The nanobody in this study covers a patch on a PRC-barrel domain-containing protein from Actinomycetota. The patch comprises the target's N-terminus and first short helix, a strand leading into an acidic loop, a helical tyrosine, and the C-terminal tail.

Target sequence: MTAVELLNRRVVLDGIELGRVVDVILDETGERPVGFDVLCGDGSHRFLPYAIALIGGEQVEVGSPFALLERDQLDFYRRHGRALRS

Starting nanobody: QVQLVETGGGLVQTGGSLRLSCKASGRTIGIIYMGWFRQAPGKERDFVAKINWRVGRTTYADSVKGRFTISRDNASNMVYLLMNNLKPEDTAVYYCAASETLFSSGRRPEDYQYWGQGTQVTVSS

Here is the predicted structure of the unmutated complex.
Amino acid sequence: MTAVELLNRRVVLDGIELGRVVDVILDETGERPVGFDVLCGDGSHRFLPYAIALIGGEQVEVGSPFALLERDQLDFYRRHGRALRS
Amino acid sequence: QVQLVETGGGLVQTGGSLRLSCKASGRTIGIIYMGWFRQAPGKERDFVAKINWRVGRTTYADSVKGRFTISRDNASNMVYLLMNNLKPEDTAVYYCAASETLFSSGRRPEDYQYWGQGTQVTVSS
Repeated sequence: MTAVELLNRRVVLDGIELGRVVDVILDETGERPVGFDVLCGDGSHRFLPYAIALIGGEQVEVGSPFALLERDQLDFYRRHGRALRS
Repeated sequence: QVQLVETGGGLVQTGGSLRLSCKASGRTIGIIYMGWFRQAPGKERDFVAKINWRVGRTTYADSVKGRFTISRDNASNMVYLLMNNLKPEDTAVYYCAASETLFSSGRRPEDYQYWGQGTQVTVSS
């Protein structure tokens, strides 16, 4: 699995698209994903932690709308990690 | 796709030094590691060194620690292998490689998707 393969994937809950992966955020070592920048239908950017995402062949699934964390969490992980698109 | 071109190989005396260069071009956004491997006649490709693309952390094979240095120039998309105190057993074709694979050690040839054509290094006694 490559980080580029995850870009532009749909993020879905029970078949409903909540948003799309627009960036992958790696950890401080630059080797492991910590999560995703998800562009949601309302135009907001939210953070989806890698640990709770179900990564399929074509889409990313979540178990709850609460899996998508608010902008300040996204900003935290961007500051402390390494985004693909930085 | 990533294209890799090595330069800098040649003939050098035991104890000498040589610097290999690798130019990476194309879509580099997905690269996790850049690495150097080498292959002596009749042998498999062996890991030499890797560098993390974004943070610059380096890892070396035990046989080259203290003698070889991998580095990256972010502005030019160049990766280098400085080889000091060369020995006849360092004689091989040296390959630059790029890995986009997540959750890999980056130490095996199978972890790398893109390869240069190789450059010969020959260390005479």

Residues are numbered sequentially along each chain, not by an antibody scheme. All structures and binding changes here are computed, not measured in the lab. Each design is made from, and compared with, the parent sequence, meaning the best one so far.

## Design 1: F103V

The binder's Phe103, in CDR3, rests against Met1, Pro33 and Tyr50 of the target. The prediction for F103V is unfavorable. No reliable binding arrangement emerges, perhaps because valine is too short to span the surface that the ring covers.

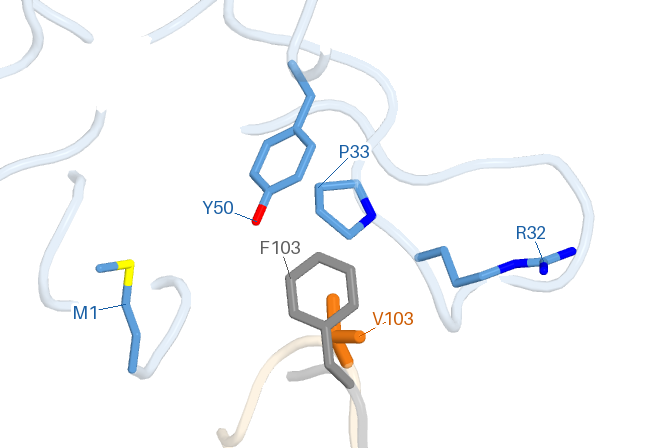
F103V beside target Met1, Arg32, Pro33 and Tyr50, with the old side chain gray, the new one orange and target residues blue. Only one of the repeated predictions is pictured each time, with dashes for its possible hydrogen bonds; the text counts only contacts that most of the models share.

## Design 2: R54W

Arg54, in the binder's CDR2, lies against the target's Leu84. R54W appears to impair predicted binding severely. The model cannot place the nanobody with confidence, and a broad, rigid ring may fit poorly where a flexible chain lay.

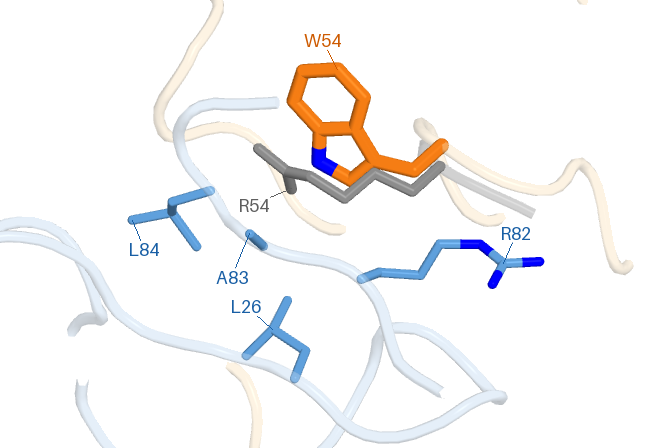
R54W laid onto the parent's pose, near target Leu26, Arg82, Ala83 and Leu84.

## Design 3: R54F

Phenylalanine now takes the place of Arg54 beside the target's Leu84. R54F is likely a major setback for predicted binding. The arrangement is again uncertain, which suggests that a neighboring leucine is not enough to make this a site for an aromatic ring.

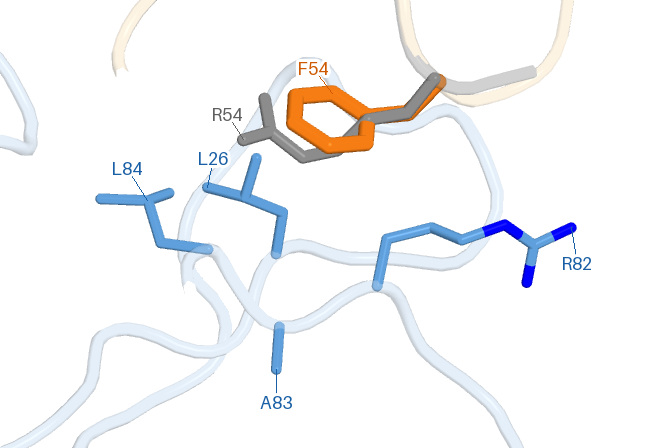
R54F laid onto the parent's pose, near target Leu26, Arg82, Ala83 and Leu84.

## Design 4: E100H and F103A

In CDR3, Glu100 touches the target's Thr2, while Phe103 covers Met1, Pro33 and Tyr50. Owing to E100H and F103A, the modelled complex weakens greatly. It has no dependable structure. Losing the ring is a plausible cause, given Design 1, but the two effects cannot be separated.

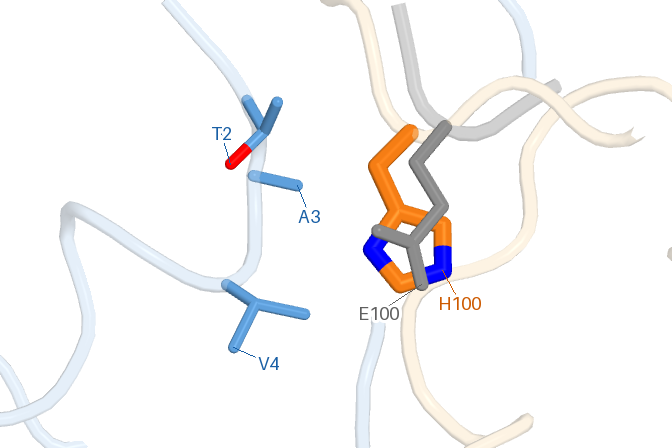
E100H beside target Thr2, Ala3 and Val4.

## Design 5: I29Y

Ile29, in CDR1, sits against Leu84 and Arg85 of the target's tail. For I29Y, the prediction is favorable. Tyrosine keeps both contacts and also reaches the target's Leu7, while the binder's Asn52 gains a hydrogen bond to Glu31. The longer, flat side chain probably helps by bridging the two leucines. I29Y enters the parent sequence.

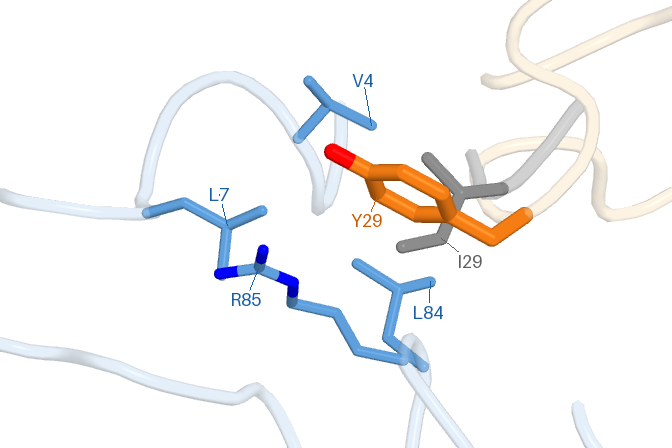
I29Y beside target Val4, Leu7, Leu84 and Arg85.

## Design 6: I32Y and R54L

The binder's Ile32 touches the target's Glu31. In the new parent, Arg54 lies along Leu26, Arg82 and Leu84 and hydrogen-bonds to the Leu84 backbone. Together, I32Y and R54L appear to impair modelled binding greatly. No trustworthy arrangement results. Leucine cannot make arginine's side-chain hydrogen bond, though the bulkier tyrosine may also contribute.

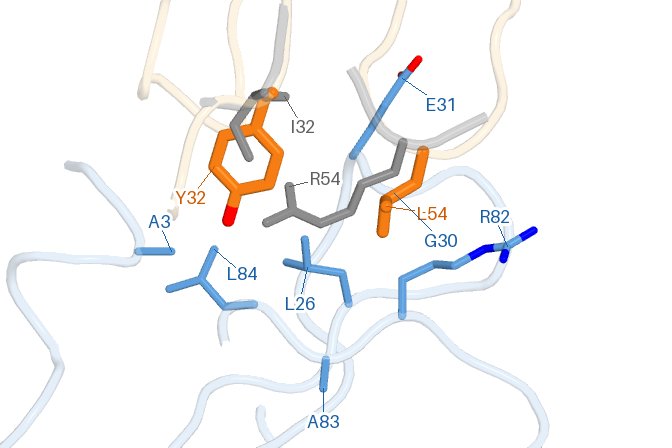
I32Y and R54L laid onto the parent's pose, near target Leu26, Glu31, Arg82 and Leu84.

## Design 7: F103V

This replacement returns in the Tyr29 background, where Phe103 contacts the target's Arg32, Pro33 and Tyr50. F103V is likely a setback for predicted binding. Valine reaches only Pro33, and a new backbone hydrogen bond between the binder's Glu100 and the target's Ala3 evidently does not compensate. Reach seems to matter here as well as hydrophobicity.

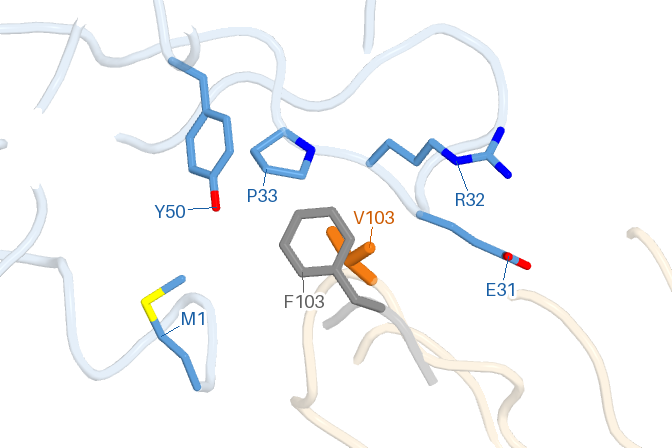
F103V beside target Met1, Arg32, Pro33 and Tyr50.

## Design 8: R27W

Arg27, in CDR1, leans on Val4 in the target's first helix. With R27W, the computed complex weakens sharply. Tryptophan still touches Val4, so the contacts do not explain the loss.

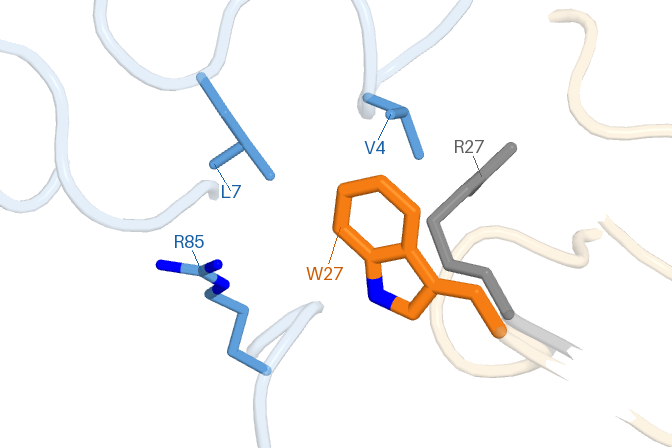
R27W beside target Val4, Leu7 and Arg85.

## Design 9: Y29R

The binder's Tyr29 spans Leu7, Leu84 and Arg85 of the target. The prediction for Y29R is strongly unfavorable. The nanobody has no well-defined placement. A charged group probably suits the two leucines poorly, and it may also be repelled by Arg85.

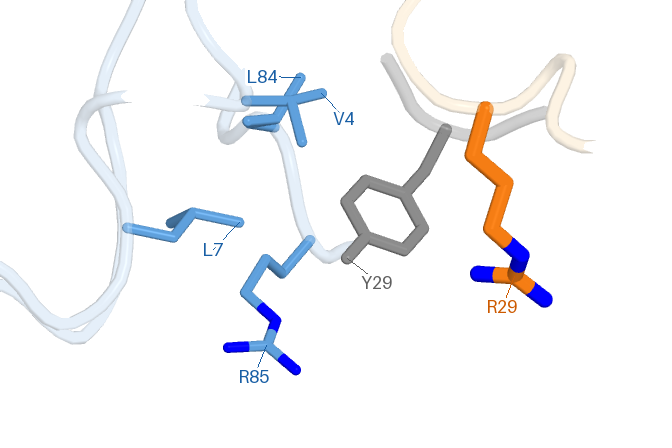
Y29R beside target Val4, Leu7, Leu84 and Arg85.

## Design 10: G30K

Gly30, in CDR1, only grazes the target's Val4 and Leu84. G30K appears to impair predicted binding badly. The model settles on no clear arrangement. There may be little room for a long, charged side chain, or the loop may need glycine's backbone flexibility.

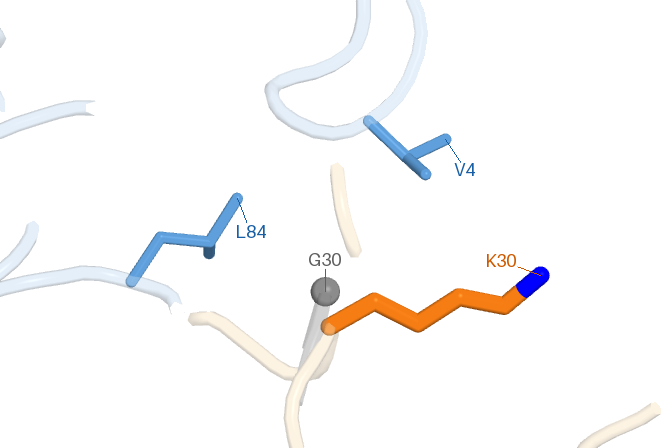
G30K beside target Val4 and Leu84.

## Design 11: R54I and F103V

Arg54 contacts the target's Leu26, Arg82 and Leu84, and Phe103 contacts Arg32, Pro33 and Tyr50. The combination of R54I and F103V is likely a large setback for computed binding. Its structure is uncertain. F103V alone costs less in this same parent, so losing Arg54 probably adds to the damage.

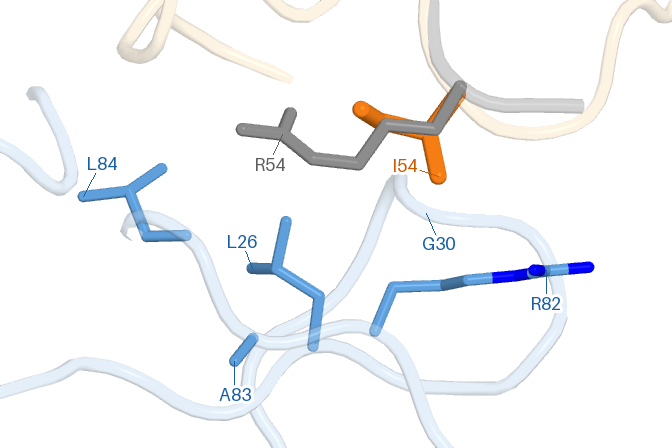
R54I laid onto the parent's pose, near target Leu26, Gly30, Arg82 and Leu84.

## Design 12: N52Q and V55L

In CDR2, Asn52 hydrogen-bonds to the target's Thr29 backbone and to Glu31, and Val55 rests on Thr29. Owing to N52Q and V55L, the modelled complex weakens considerably. No reliable placement is found. Each replacement adds one carbon, which may crowd the target's loop, but neither is tested alone.

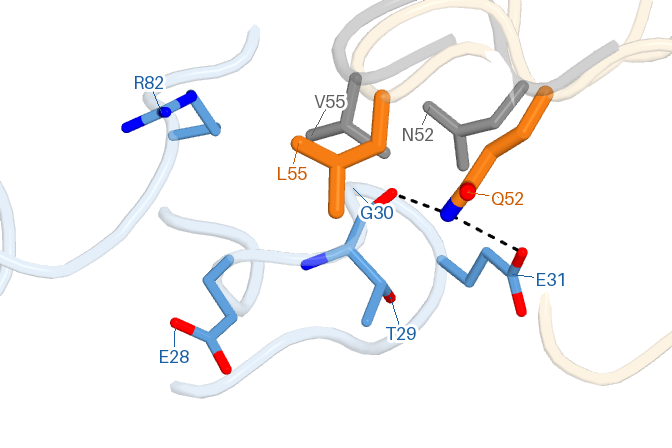
N52Q and V55L beside target Glu28, Thr29, Gly30, Glu31 and Arg82.

## Design 13: K50R and T101R

The binder's Lys50, in CDR2, has no consistent contact with the target, and Thr101, in CDR3, just brushes Met1 and Thr2. For K50R with T101R, the prediction is favorable. Neither arginine makes a firm new contact, although Asn52 now also presses against Glu31. The contacts leave the gain largely unexplained, and neither replacement can be credited alone. Both join the parent sequence.

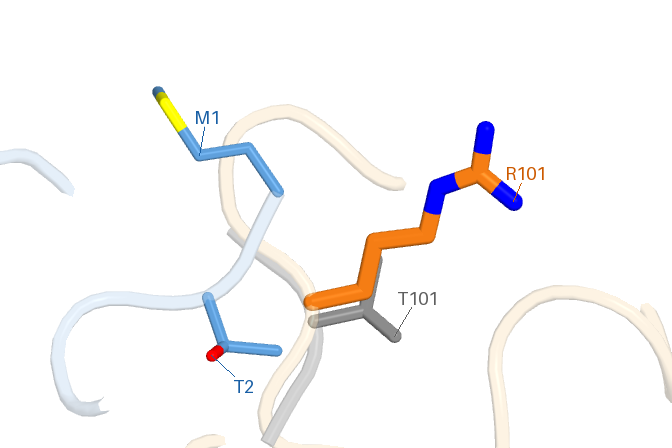
T101R beside target Met1 and Thr2.

## Design 14: N52I

The binder's Asn52 hydrogen-bonds to the target's Thr29 backbone and to Glu31, which it also lies against. N52I appears to improve predicted binding greatly. Isoleucine gives up both hydrogen bonds but stays against Glu31, while the binder's Ile32 loses its contact there. A compact, branched side chain may fit well against the nonpolar stem of glutamate, leaving the charged tip to other partners. N52I is carried forward.

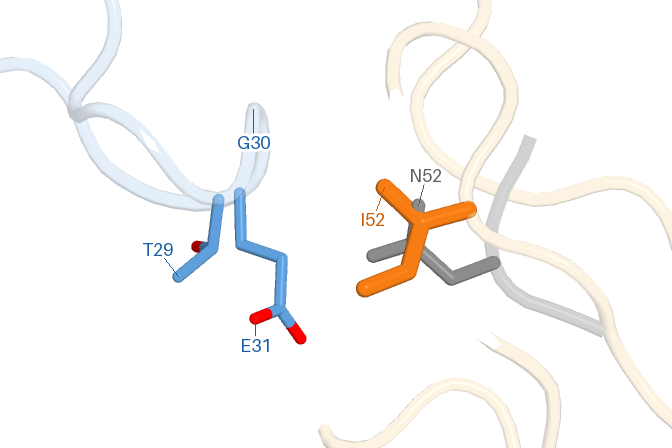
N52I beside target Thr29, Gly30 and Glu31.

## Design 15: R54N

Arg54 still runs along the target's Leu26, Arg82 and Leu84, with its hydrogen bond to the Leu84 backbone. R54N is likely a setback for modelled binding. Asparagine touches Gly30 and Arg82 and hydrogen-bonds to the latter, but it misses both leucines. Elsewhere, Ile32 regains Glu31 and Tyr29 loses Leu7. A short polar side chain apparently cannot match arginine's reach.

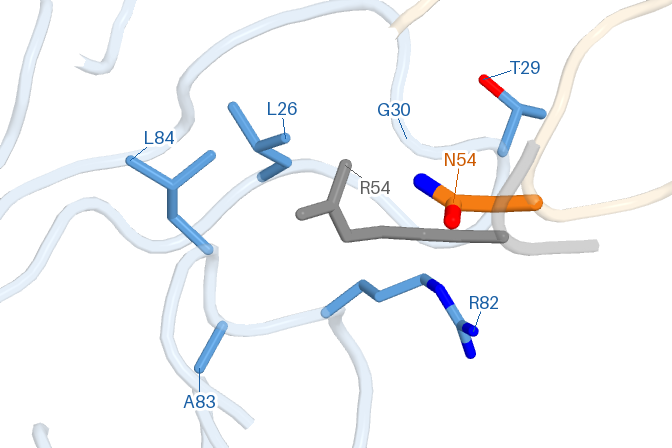
R54N beside target Leu26, Gly30, Arg82 and Leu84.

## Design 16: R57S

Arg57, in CDR2, forms a salt bridge with the target's Glu31 in the starting design, but in the current parent it only skims Thr29. With R57S, the computed complex holds about as well as before. Serine makes no lasting contact, so the position seems to contribute little by this stage. The parent sequence keeps Arg57.

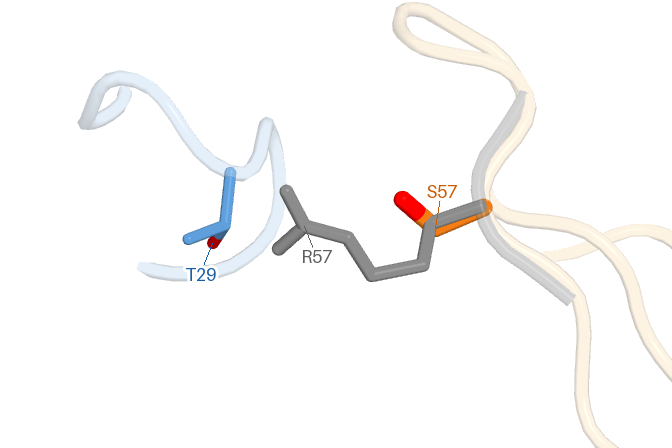
R57S beside target Thr29.

## Design 17: R54G

This replacement removes the Arg54 side chain from the target's Leu26, Arg82 and Leu84. The prediction for R54G is unfavorable. Glycine offers only a backbone hydrogen bond to Arg82, and Ile32 again touches Glu31. The lost packing and the lost bond to Leu84 probably account for the decline. It is milder than with the aromatic rings, though those were tested in a different parent.

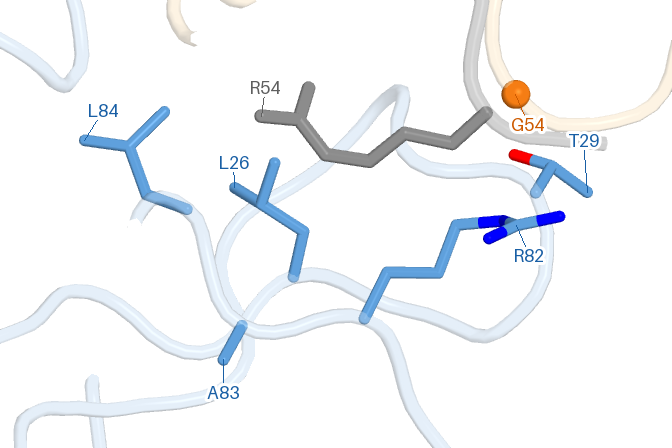
R54G beside target Leu26, Arg82, Ala83 and Leu84.

## Design 18: Y29D

The binder's Tyr29 lies across the target's Leu7, Leu84 and Arg85. Y29D appears to impair predicted binding severely. Aspartate scarcely reaches Leu84 and Arg85, Arg27 leaves Val4, and the binder's Tyr33 loses both its packing and its hydrogen bond with Glu31. Since either charge fares poorly at position 29, nonpolar surface probably matters more than pairing with Arg85.

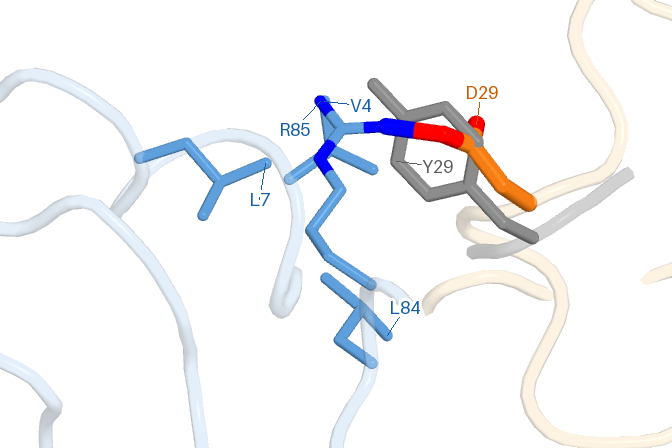
Y29D beside target Val4, Leu7, Leu84 and Arg85.

## The resulting nanobody

The best sequence is Design 14, which carries I29Y, K50R, N52I and T101R. Its interface is modelled with confidence, and it is predicted to bind far better than the starting nanobody.

Final sequence: QVQLVETGGGLVQTGGSLRLSCKASGRTYGIIYMGWFRQAPGKERDFVARIIWRVGRTTYADSVKGRFTISRDNASNMVYLLMNNLKPEDTAVYYCAASERLFSSGRRPEDYQYWGQGTQVTVSS

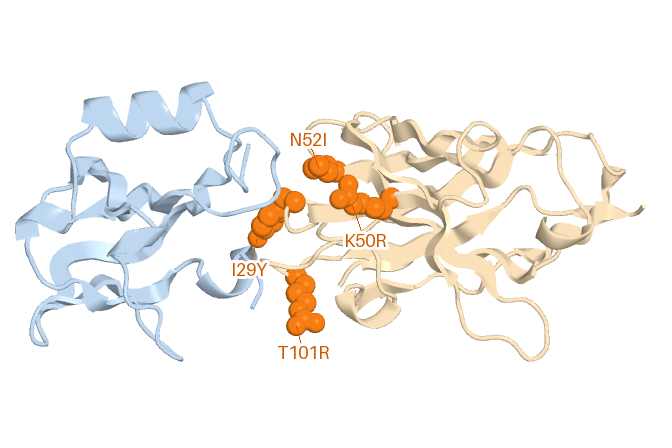
The final complex, with the target pale blue, the binder pale orange and side chains that differ from the start as orange spheres.

## What this target wants

In CDR1, the predictions favor a large, uncharged ring at position 29, where tyrosine bridges the target's Leu7 and Leu84. They also favor arginine over tryptophan at 27, beside Val4, and glycine over lysine at 30.

Around the target's Glu31, the favored arrangement divides the work. The binder's Ile52 supplies nonpolar packing, Tyr33 a hydrogen bond and, in the final model, Arg50 a salt bridge. Val55 rests nearby on Thr29 and Arg82, while position 57 tolerates serine. At 54, nothing tried matches arginine, whose long, flexible chain lies along Leu26, Arg82 and Leu84 and donates a hydrogen bond to the target's backbone.

In CDR3, the predictions favor phenylalanine at 103, covering the target's Met1, Pro33 and Tyr50. Glu100 touches Thr2, and Leu102 holds the N-terminus through packing and a backbone hydrogen bond to Met1, although neither is varied on its own.

The changes most clearly disfavored by the predictions are a charge at 29, a ring or a short side chain at 54, and a smaller side chain at 103.